# Designing a minibinder for 1,4-dihydroxy-2-naphthoyl-CoA hydrolase

The target is 1,4-dihydroxy-2-naphthoyl-CoA hydrolase from Prochlorococcus marinus.

Target sequence: MKPADWLILQKKVRFGDCDSAGVIHFHNLLKWSHEAWEESIEIYGIPSQDIFPDFSIRKSQIIFPIVNCEANFLAPIKIGDLLKVKIVPHKINTHLFQVNSFFIKNGNKVAEGKIIHCSLDIDSRDKIELPDQLERWIEASNVSTNLKEC

Starting binder: HPFFERLLRLLDERLHEGGHEALRESQETGDGYTVSVDADVFFDDDGRLAPDVDAFVSRRPRR

Co-folded model of the target and the binder:
Amino acid sequence: MKPADWLILQKKVRFGDCDSAGVIHFHNLLKWSHEAWEESIEIYGIPSQDIFPDFSIRKSQIIFPIVNCEANFLAPIKIGDLLKVKIVPHKINTHLFQVNSFFIKNGNKVAEGKIIHCSLDIDSRDKIELPDQLERWIEASNVSTNLKEC
Amino acid sequence: HPFFERLLRLLDERLHEGGHEALRESQETGDGYTVSVDADVFFDDDGRLAPDVDAFVSRRPRR
């Protein structure tokens, strides 16, 4: 399995992605960016339950709140569009990671997203190291020289 | 993902009409726009993880 197998994903733009006026809701890019890396870790082989634990059980859980995100809308996106979604995860430091997302329609970049997550222990509320599974996913994904720039 | 869904809801509240107008203008003119978000994390009265969101929209001329 190559990095492209879990770093290049697809998004079909559906009616439910639009508001009542038929306009794509502006937060969709962030939602799609988050969904893309969730799908990526599953394809890579990390069950989502290992990263997104059951919050009804509070003990010794690691959580990953978003501390910063950005969405750039570069060209129109419409209902029915099929987008290629390329993601680039990056470890910022021991407790922060970033995922950049690039949305491609017919070979052209139409949008990009960035989400920065912090790793926290839910009980102590302290910043803690990223889990080894996420670090391995990020490291395996850092063969970006094999991915086209968008 | 309760935290993320809560964050998206707050983003909508903070940007309200400004975000929707920027999107409409982008679709009419072909100009881009940027949504930038900073989130602080706190625990609410029920002990649940919650974001406090600061968000900004800016126009981005098409390149």

All structures and effects on binding described here come from computation rather than measurement.

## Mutant 1

Problem: The starting binder is the first parent. What does Gln27Leu do in its helix?

Solution: Predicted affinity hardly moves, and the parent stays. Gln27 only grazes target Val23, Ile24 and Ile77, whereas leucine lies against target Phe73 through Pro76. Possibly offsetting this, binder Leu23 leaves target Ile24, and binder Glu21 approaches the like-charged target Asp19.

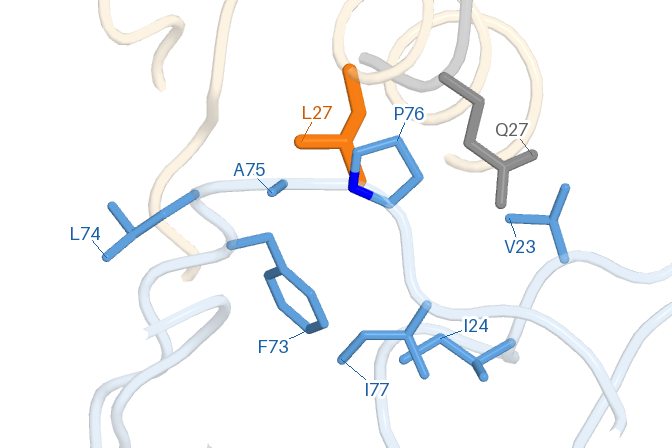
Gln27Leu near target Val23 and Phe73 through Pro76, with the old side chain gray, the new one orange and target residues blue. Throughout, dashed lines are the polar contacts of just the one model drawn; the discussion ignores those that don't recur across predictions.

## Mutant 2

Problem: How do Ser26Gln in the helix and Leu49Pro in the second strand fare together?

Solution: The calculation favors this mutant, which becomes the parent. Ser26 has no steady partner, but the longer glutamine hydrogen-bonds to the backbone of target Phe73 and touches target Ala75 and Pro76. Binder Pro49 keeps target Ile63 but loses Pro65. Glutamine's reach may help, although the two changes are not tested separately.

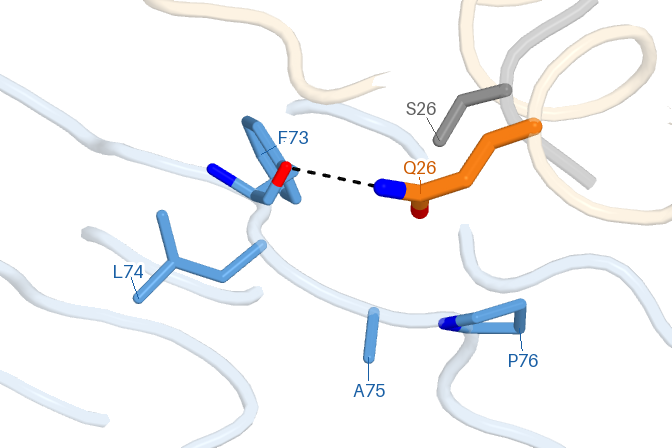
Ser26Gln beside target Phe73 through Pro76.

## Mutant 3

Problem: What follows from Arg24Asp in the helix with Val37Ala and Val41Glu in the first strand?

Solution: Predicted affinity falls sharply, so the parent is kept. No reliable pose emerges. In the parent, Arg24 forms a salt bridge with target Asp19, while the valines meet target Cys69 and Pro65. Charge repulsion, lost packing and a carboxylate on a nonpolar surface could each contribute.

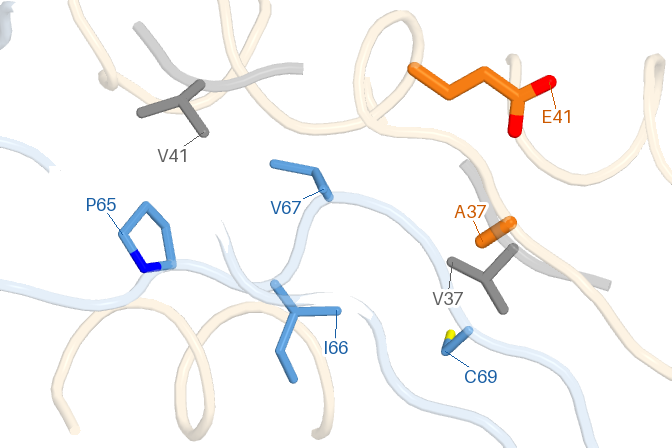
Val37Ala and Val41Glu with target Pro65, Ile66, Val67 and Cys69.

## Mutant 4

Problem: What does Gln27Leu do in a parent carrying Gln26 and Pro49?

Solution: It scores far below the parent and is dropped. Gln27 rests against target Val23, but the mutant cannot be placed with confidence, so contacts cannot explain the loss. The same change is neutral in mutant 1, showing that the surrounding sequence matters.

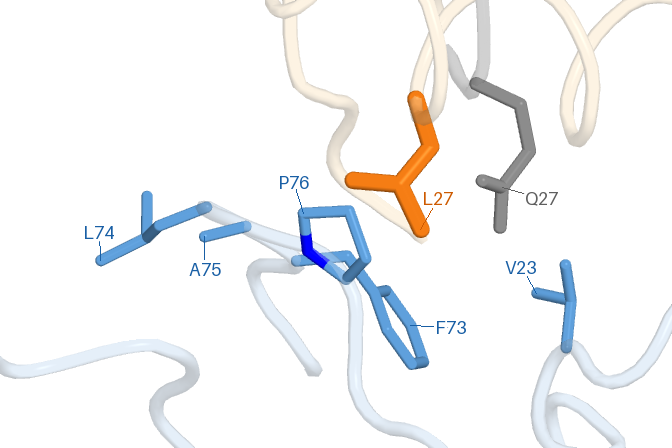
Gln27Leu near target Val23 and Phe73 through Pro76, with the old binder laid onto the new pose.

## Mutant 5

Problem: What if Gln27Leu comes with Gly19Ala in the helix and Pro49Leu in the second strand?

Solution: This is expected to be a much stronger binder, and all three changes carry forward. Ala19 meets target Phe26, which glycine only brushes. Position 27 trades target Val23 for Pro76, and position 49 keeps target Ile63. Alanine generally suits a helix better than glycine, and leucine suits a strand better than proline, so a steadier fold may accommodate Leu27. No single change can take the credit.

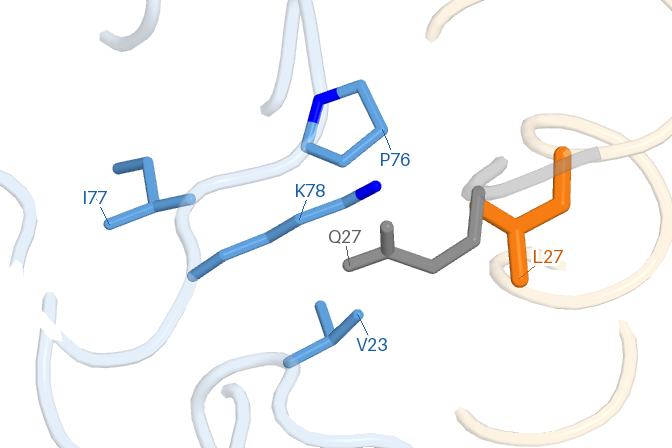
Gln27Leu with target Val23, Pro76, Ile77 and Lys78.

## Mutant 6

Problem: How does the binder's N-terminal loop respond to His1Tyr?

Solution: Predicted affinity falls, and histidine stays. His1 hydrogen-bonds to target Glu38 and touches target Phe52. Tyrosine gives up both for target Phe55, apparently a poor exchange.

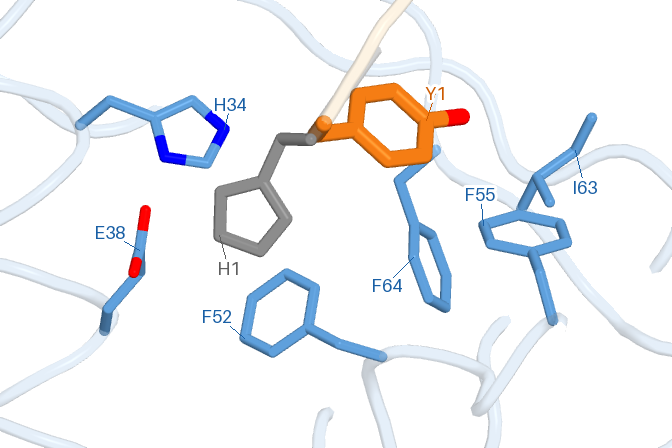
His1Tyr among target Glu38, Phe52 and Phe55.

## Mutant 7

Problem: What is the effect of Phe3Thr and Phe4Thr in the helix, plus Thr34Ser in the first strand?

Solution: The calculation strongly disfavors the set, which is discarded. Binder Phe3 covers target Pro65 and Ile66, while Thr3 scarcely reaches Pro65. Thr4 gains a hydrogen bond to target His34 but loses target Lys31. Ser34 gives up target Glu70 and Asn72, and the pose shifts. Losing two aromatic rings plausibly costs nonpolar packing, though the strand change may also matter.

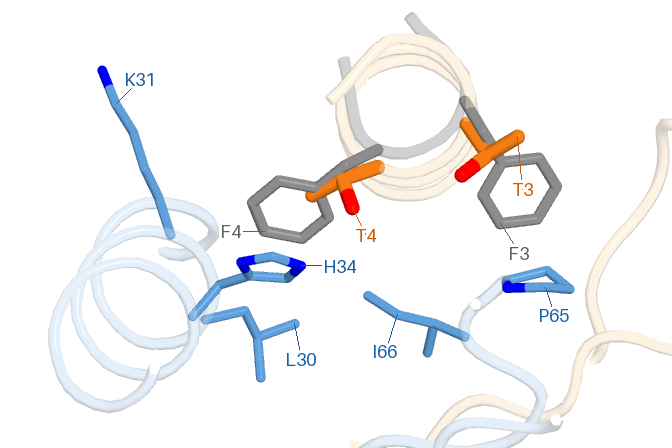
Phe3Thr and Phe4Thr facing target Lys31, His34, Pro65 and Ile66.

## Mutant 8

Problem: What happens with Gln26Leu alone?

Solution: A much weaker binder is expected, so Gln26 remains. Leucine still touches target Ala75 and Pro76 and adds packing against Phe73, but its side chain cannot hydrogen-bond to that residue's backbone. Nonpolar contact seems unable to replace this bond.

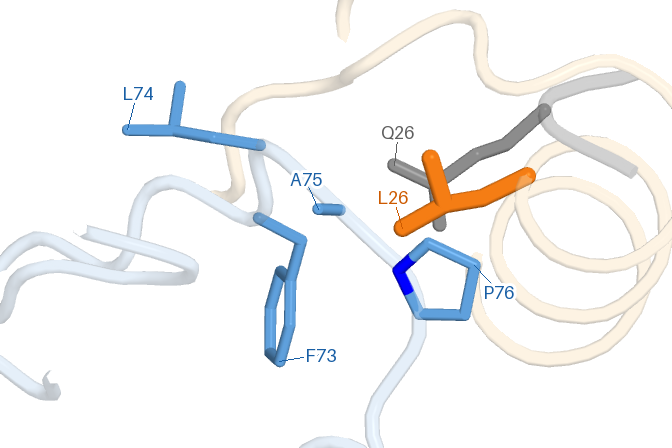
Gln26Leu against target Phe73 through Pro76.

## Mutant 9

Problem: How does Ala39Val in the first strand compare with the parent?

Solution: It scores slightly above the parent and replaces it. The backbone hydrogen bond and packing with target Val67 persist, and the larger side chain also reaches target Ile66. This contact and valine's preference for strands may explain the small gain.

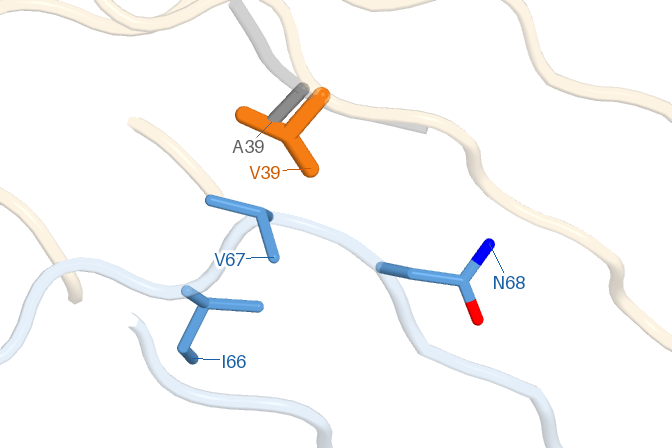
Ala39Val alongside target Ile66, Val67 and Asn68.

## Mutant 10

Problem: What does Thr34Gln do on the same strand?

Solution: The calculation finds little difference, and Thr34 is retained. Threonine already touches target Glu70 and hydrogen-bonds to target Asn72, and glutamine bonds to both. The extra bond may gain little in competition with water, or be offset as binder Leu8 and Arg60 lose target Lys31 and Leu74.

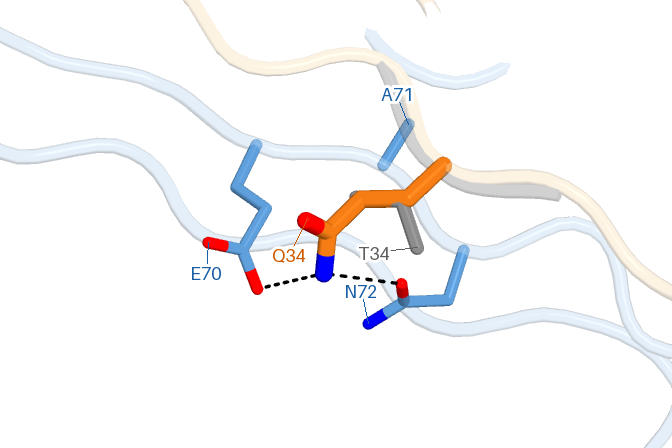
Thr34Gln beside target Glu70, Ala71 and Asn72.

## Mutant 11

Problem: What comes of pairing Phe4Leu in the helix with Gly32Val in the first strand?

Solution: The pair is disfavored by the calculation and left behind. Binder Phe4 spans target Lys31, His34 and Ile66, while leucine reaches only His34. Val32 adds contact with target Leu74, but binder Tyr33 and Val35 lose their packing against target Phe73. Either site could be responsible.

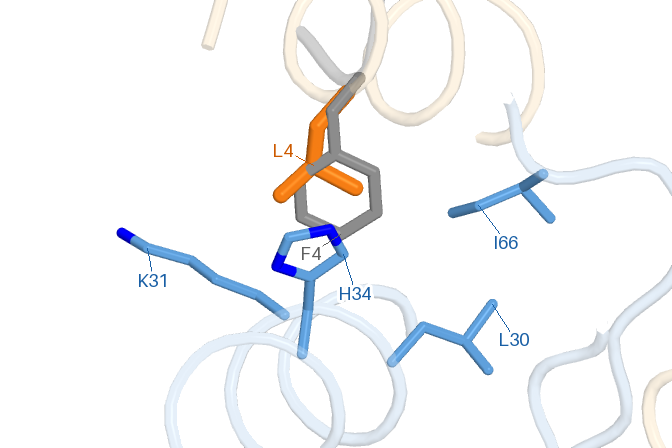
Phe4Leu near target Lys31, His34 and Ile66.

## Mutant 12

Problem: How does Gln26Ala affect the design?

Solution: Predicted affinity falls steeply, and the parent stands. Glutamine hydrogen-bonds to the backbone of target Phe73 and Leu74 in this parent, whereas alanine makes no lasting contact. Binder Ala19 and Leu27 also lose target Phe26 and Pro76, suggesting that Gln26 anchors this end of the helix.

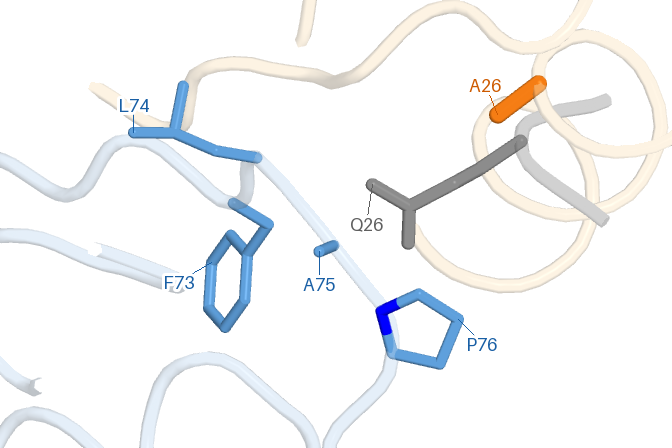
Gln26Ala opposite target Phe73 through Pro76.

## Mutant 13

Problem: What if the helix change Leu23Ser joins Phe4Leu and Gly32Val?

Solution: The mutant scores about level with the parent and is not adopted. Leu4 and Val32 make the same contacts as in mutant 11, and Ser23 largely withdraws from target Val23. Binder Leu27 now touches that valine, and binder Arg24 forms a salt bridge with target Asp19. These rearrangements may make up the deficit seen in mutant 11.

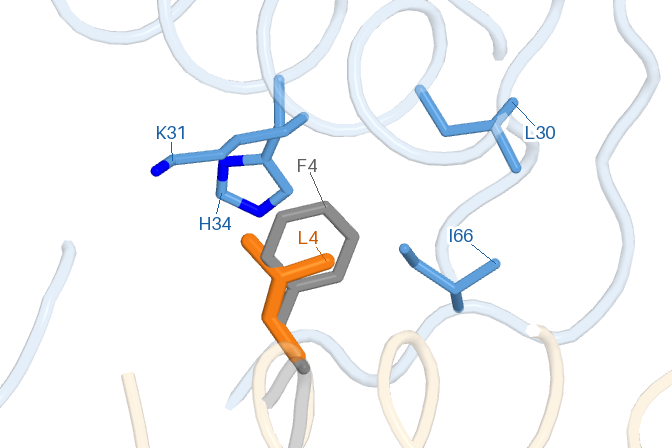
Phe4Leu with target Leu30, Lys31, His34 and Ile66.

## Mutant 14

Problem: How do His20Arg in the helix and Ala55Gly in the second strand fare?

Solution: The mutant is expected to be a weaker binder, so neither change is kept. Arg20 forms a salt bridge with target Asp19 where histidine has no steady partner, and position 55 stays off the interface. The contacts do not explain the decline, though glycine might loosen the strand.

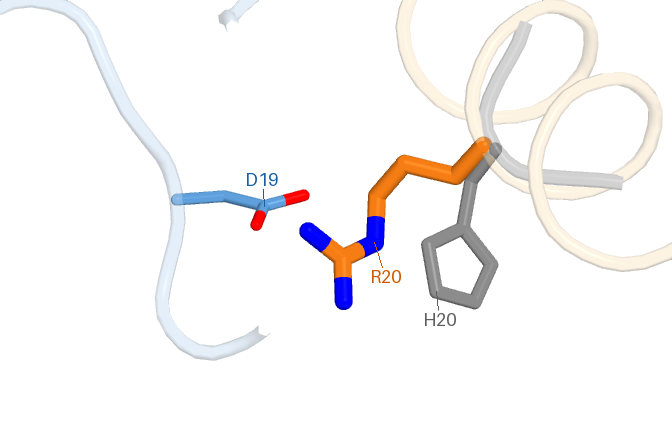
His20Arg next to target Asp19.

## Mutant 15

Problem: What results from His16Gly, Gly18Ala and Gln26Ala, all in the helix?

Solution: The combination scores far below the parent and is set aside. Position 16 only skims target Phe26 either way, and position 18 has no steady contact. Ala26 again loses the bonds to the backbone of target Phe73 and Leu74, which, given mutant 12, could be enough to explain the result.

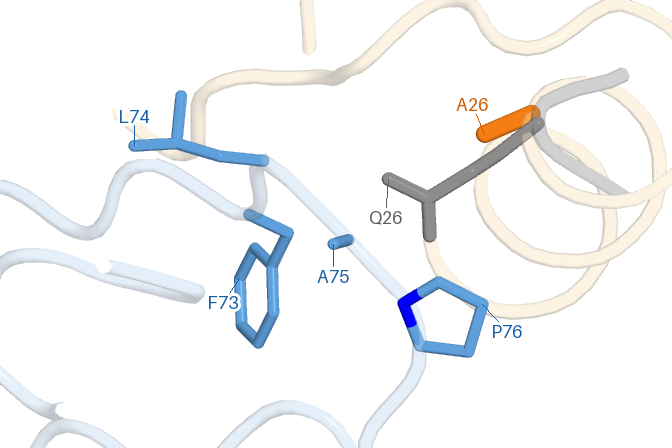
Gln26Ala near target Phe73 through Pro76.

## Mutant 16

Problem: Where do Asp12Ser and Gln26Phe in the helix, with Val37Leu in the first strand, leave the design?

Solution: Predicted affinity falls a long way, and the parent is unchanged. Ser12 keeps a hydrogen bond to target His27 but loses packing there. Leu37 preserves the strand pairing and adds target Leu30. Binder Phe26 covers target Phe73 through Pro76 without glutamine's hydrogen bonds. That echoes mutant 8, although the cause is not isolated here.

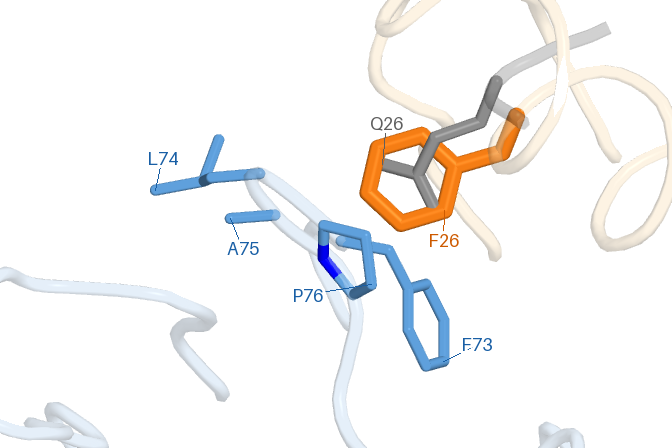
Gln26Phe against target Phe73 through Pro76.

## Mutant 17

Problem: What does Phe4Leu do alongside Arg63Gln at the binder's C-terminus?

Solution: Predicted affinity holds roughly steady, and the parent stays. Position 63 has no stable target contact before or after. Leu4 again keeps only target His34, while binder Leu8 and Thr34 gain packing with target His27 and Asn72. A sizeable aliphatic residue thus appears tolerable at position 4.

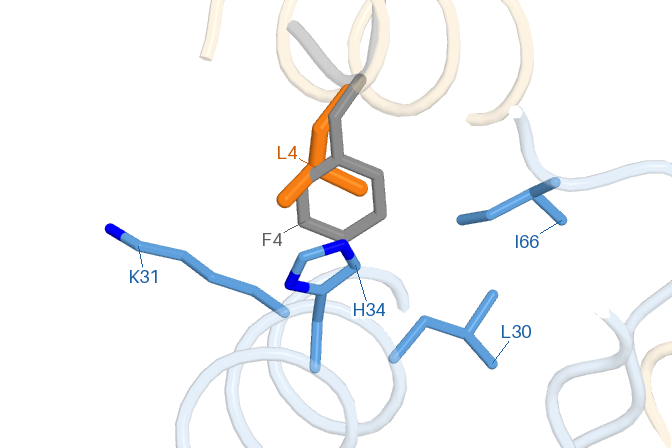
Phe4Leu facing target Lys31, His34 and Ile66.

## Mutant 18

Problem: What happens when the helix carries Leu23Gln and Gln26Ser?

Solution: The calculation has no clear preference, so the parent is retained. Ser26 loses glutamine's contacts, but Gln23 stays against target Val23 and adds a hydrogen bond to the backbone of target Ile24. This new anchor may substitute for the old one, though neither change is tested alone in this parent.

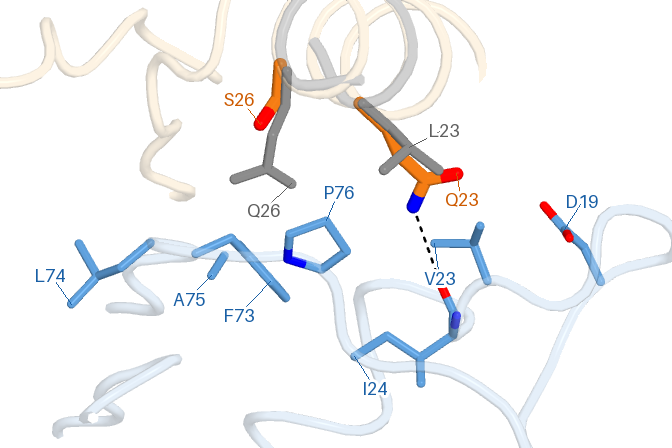
Leu23Gln and Gln26Ser with target Val23, Ile24 and Phe73 through Pro76.

## The resulting design

The best design overall is mutant 9, which scores far above the start. It carries Gly19Ala, Ser26Gln, Gln27Leu and Ala39Val, with position 49 back at leucine.

Final binder: HPFFERLLRLLDERLHEGAHEALREQLETGDGYTVSVDVDVFFDDDGRLAPDVDAFVSRRPRR

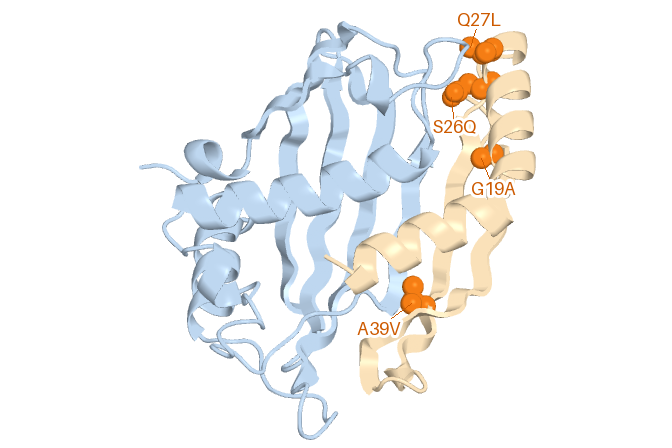
The final complex, with the target pale blue, the binder pale orange and side chains that differ from the start as orange spheres.

## What this target wants from a binder

The predictions favor a strand that pairs with the target's backbone from Val67 to Phe73, through binder Tyr33, Val35, Val37 and Val39. Valine is slightly preferred to alanine at 39.

Beside it, the favored helix presents a mostly nonpolar face. Binder Phe3, Phe4 and Leu7 gather around target Ile66, with leucine tolerated at 4 in some combinations. Binder Leu11, Leu15 and Ala19 meet target Phe26. Binder Leu27 reaches target Pro76, but its value depends on the rest of the sequence.

The clearest preference is for glutamine at binder position 26, long and polar enough to hydrogen-bond to the backbone of target Phe73 and Leu74. Serine matches it only in the mutant that also carries Gln23.

The calculation disfavors leucine or alanine at binder position 26 and tyrosine at 1. It also disfavors combinations that put threonine at 3 and 4, or acidic residues at 24 and 41. Added contacts alone do not reliably raise predicted affinity, so weigh each against what the change gives up.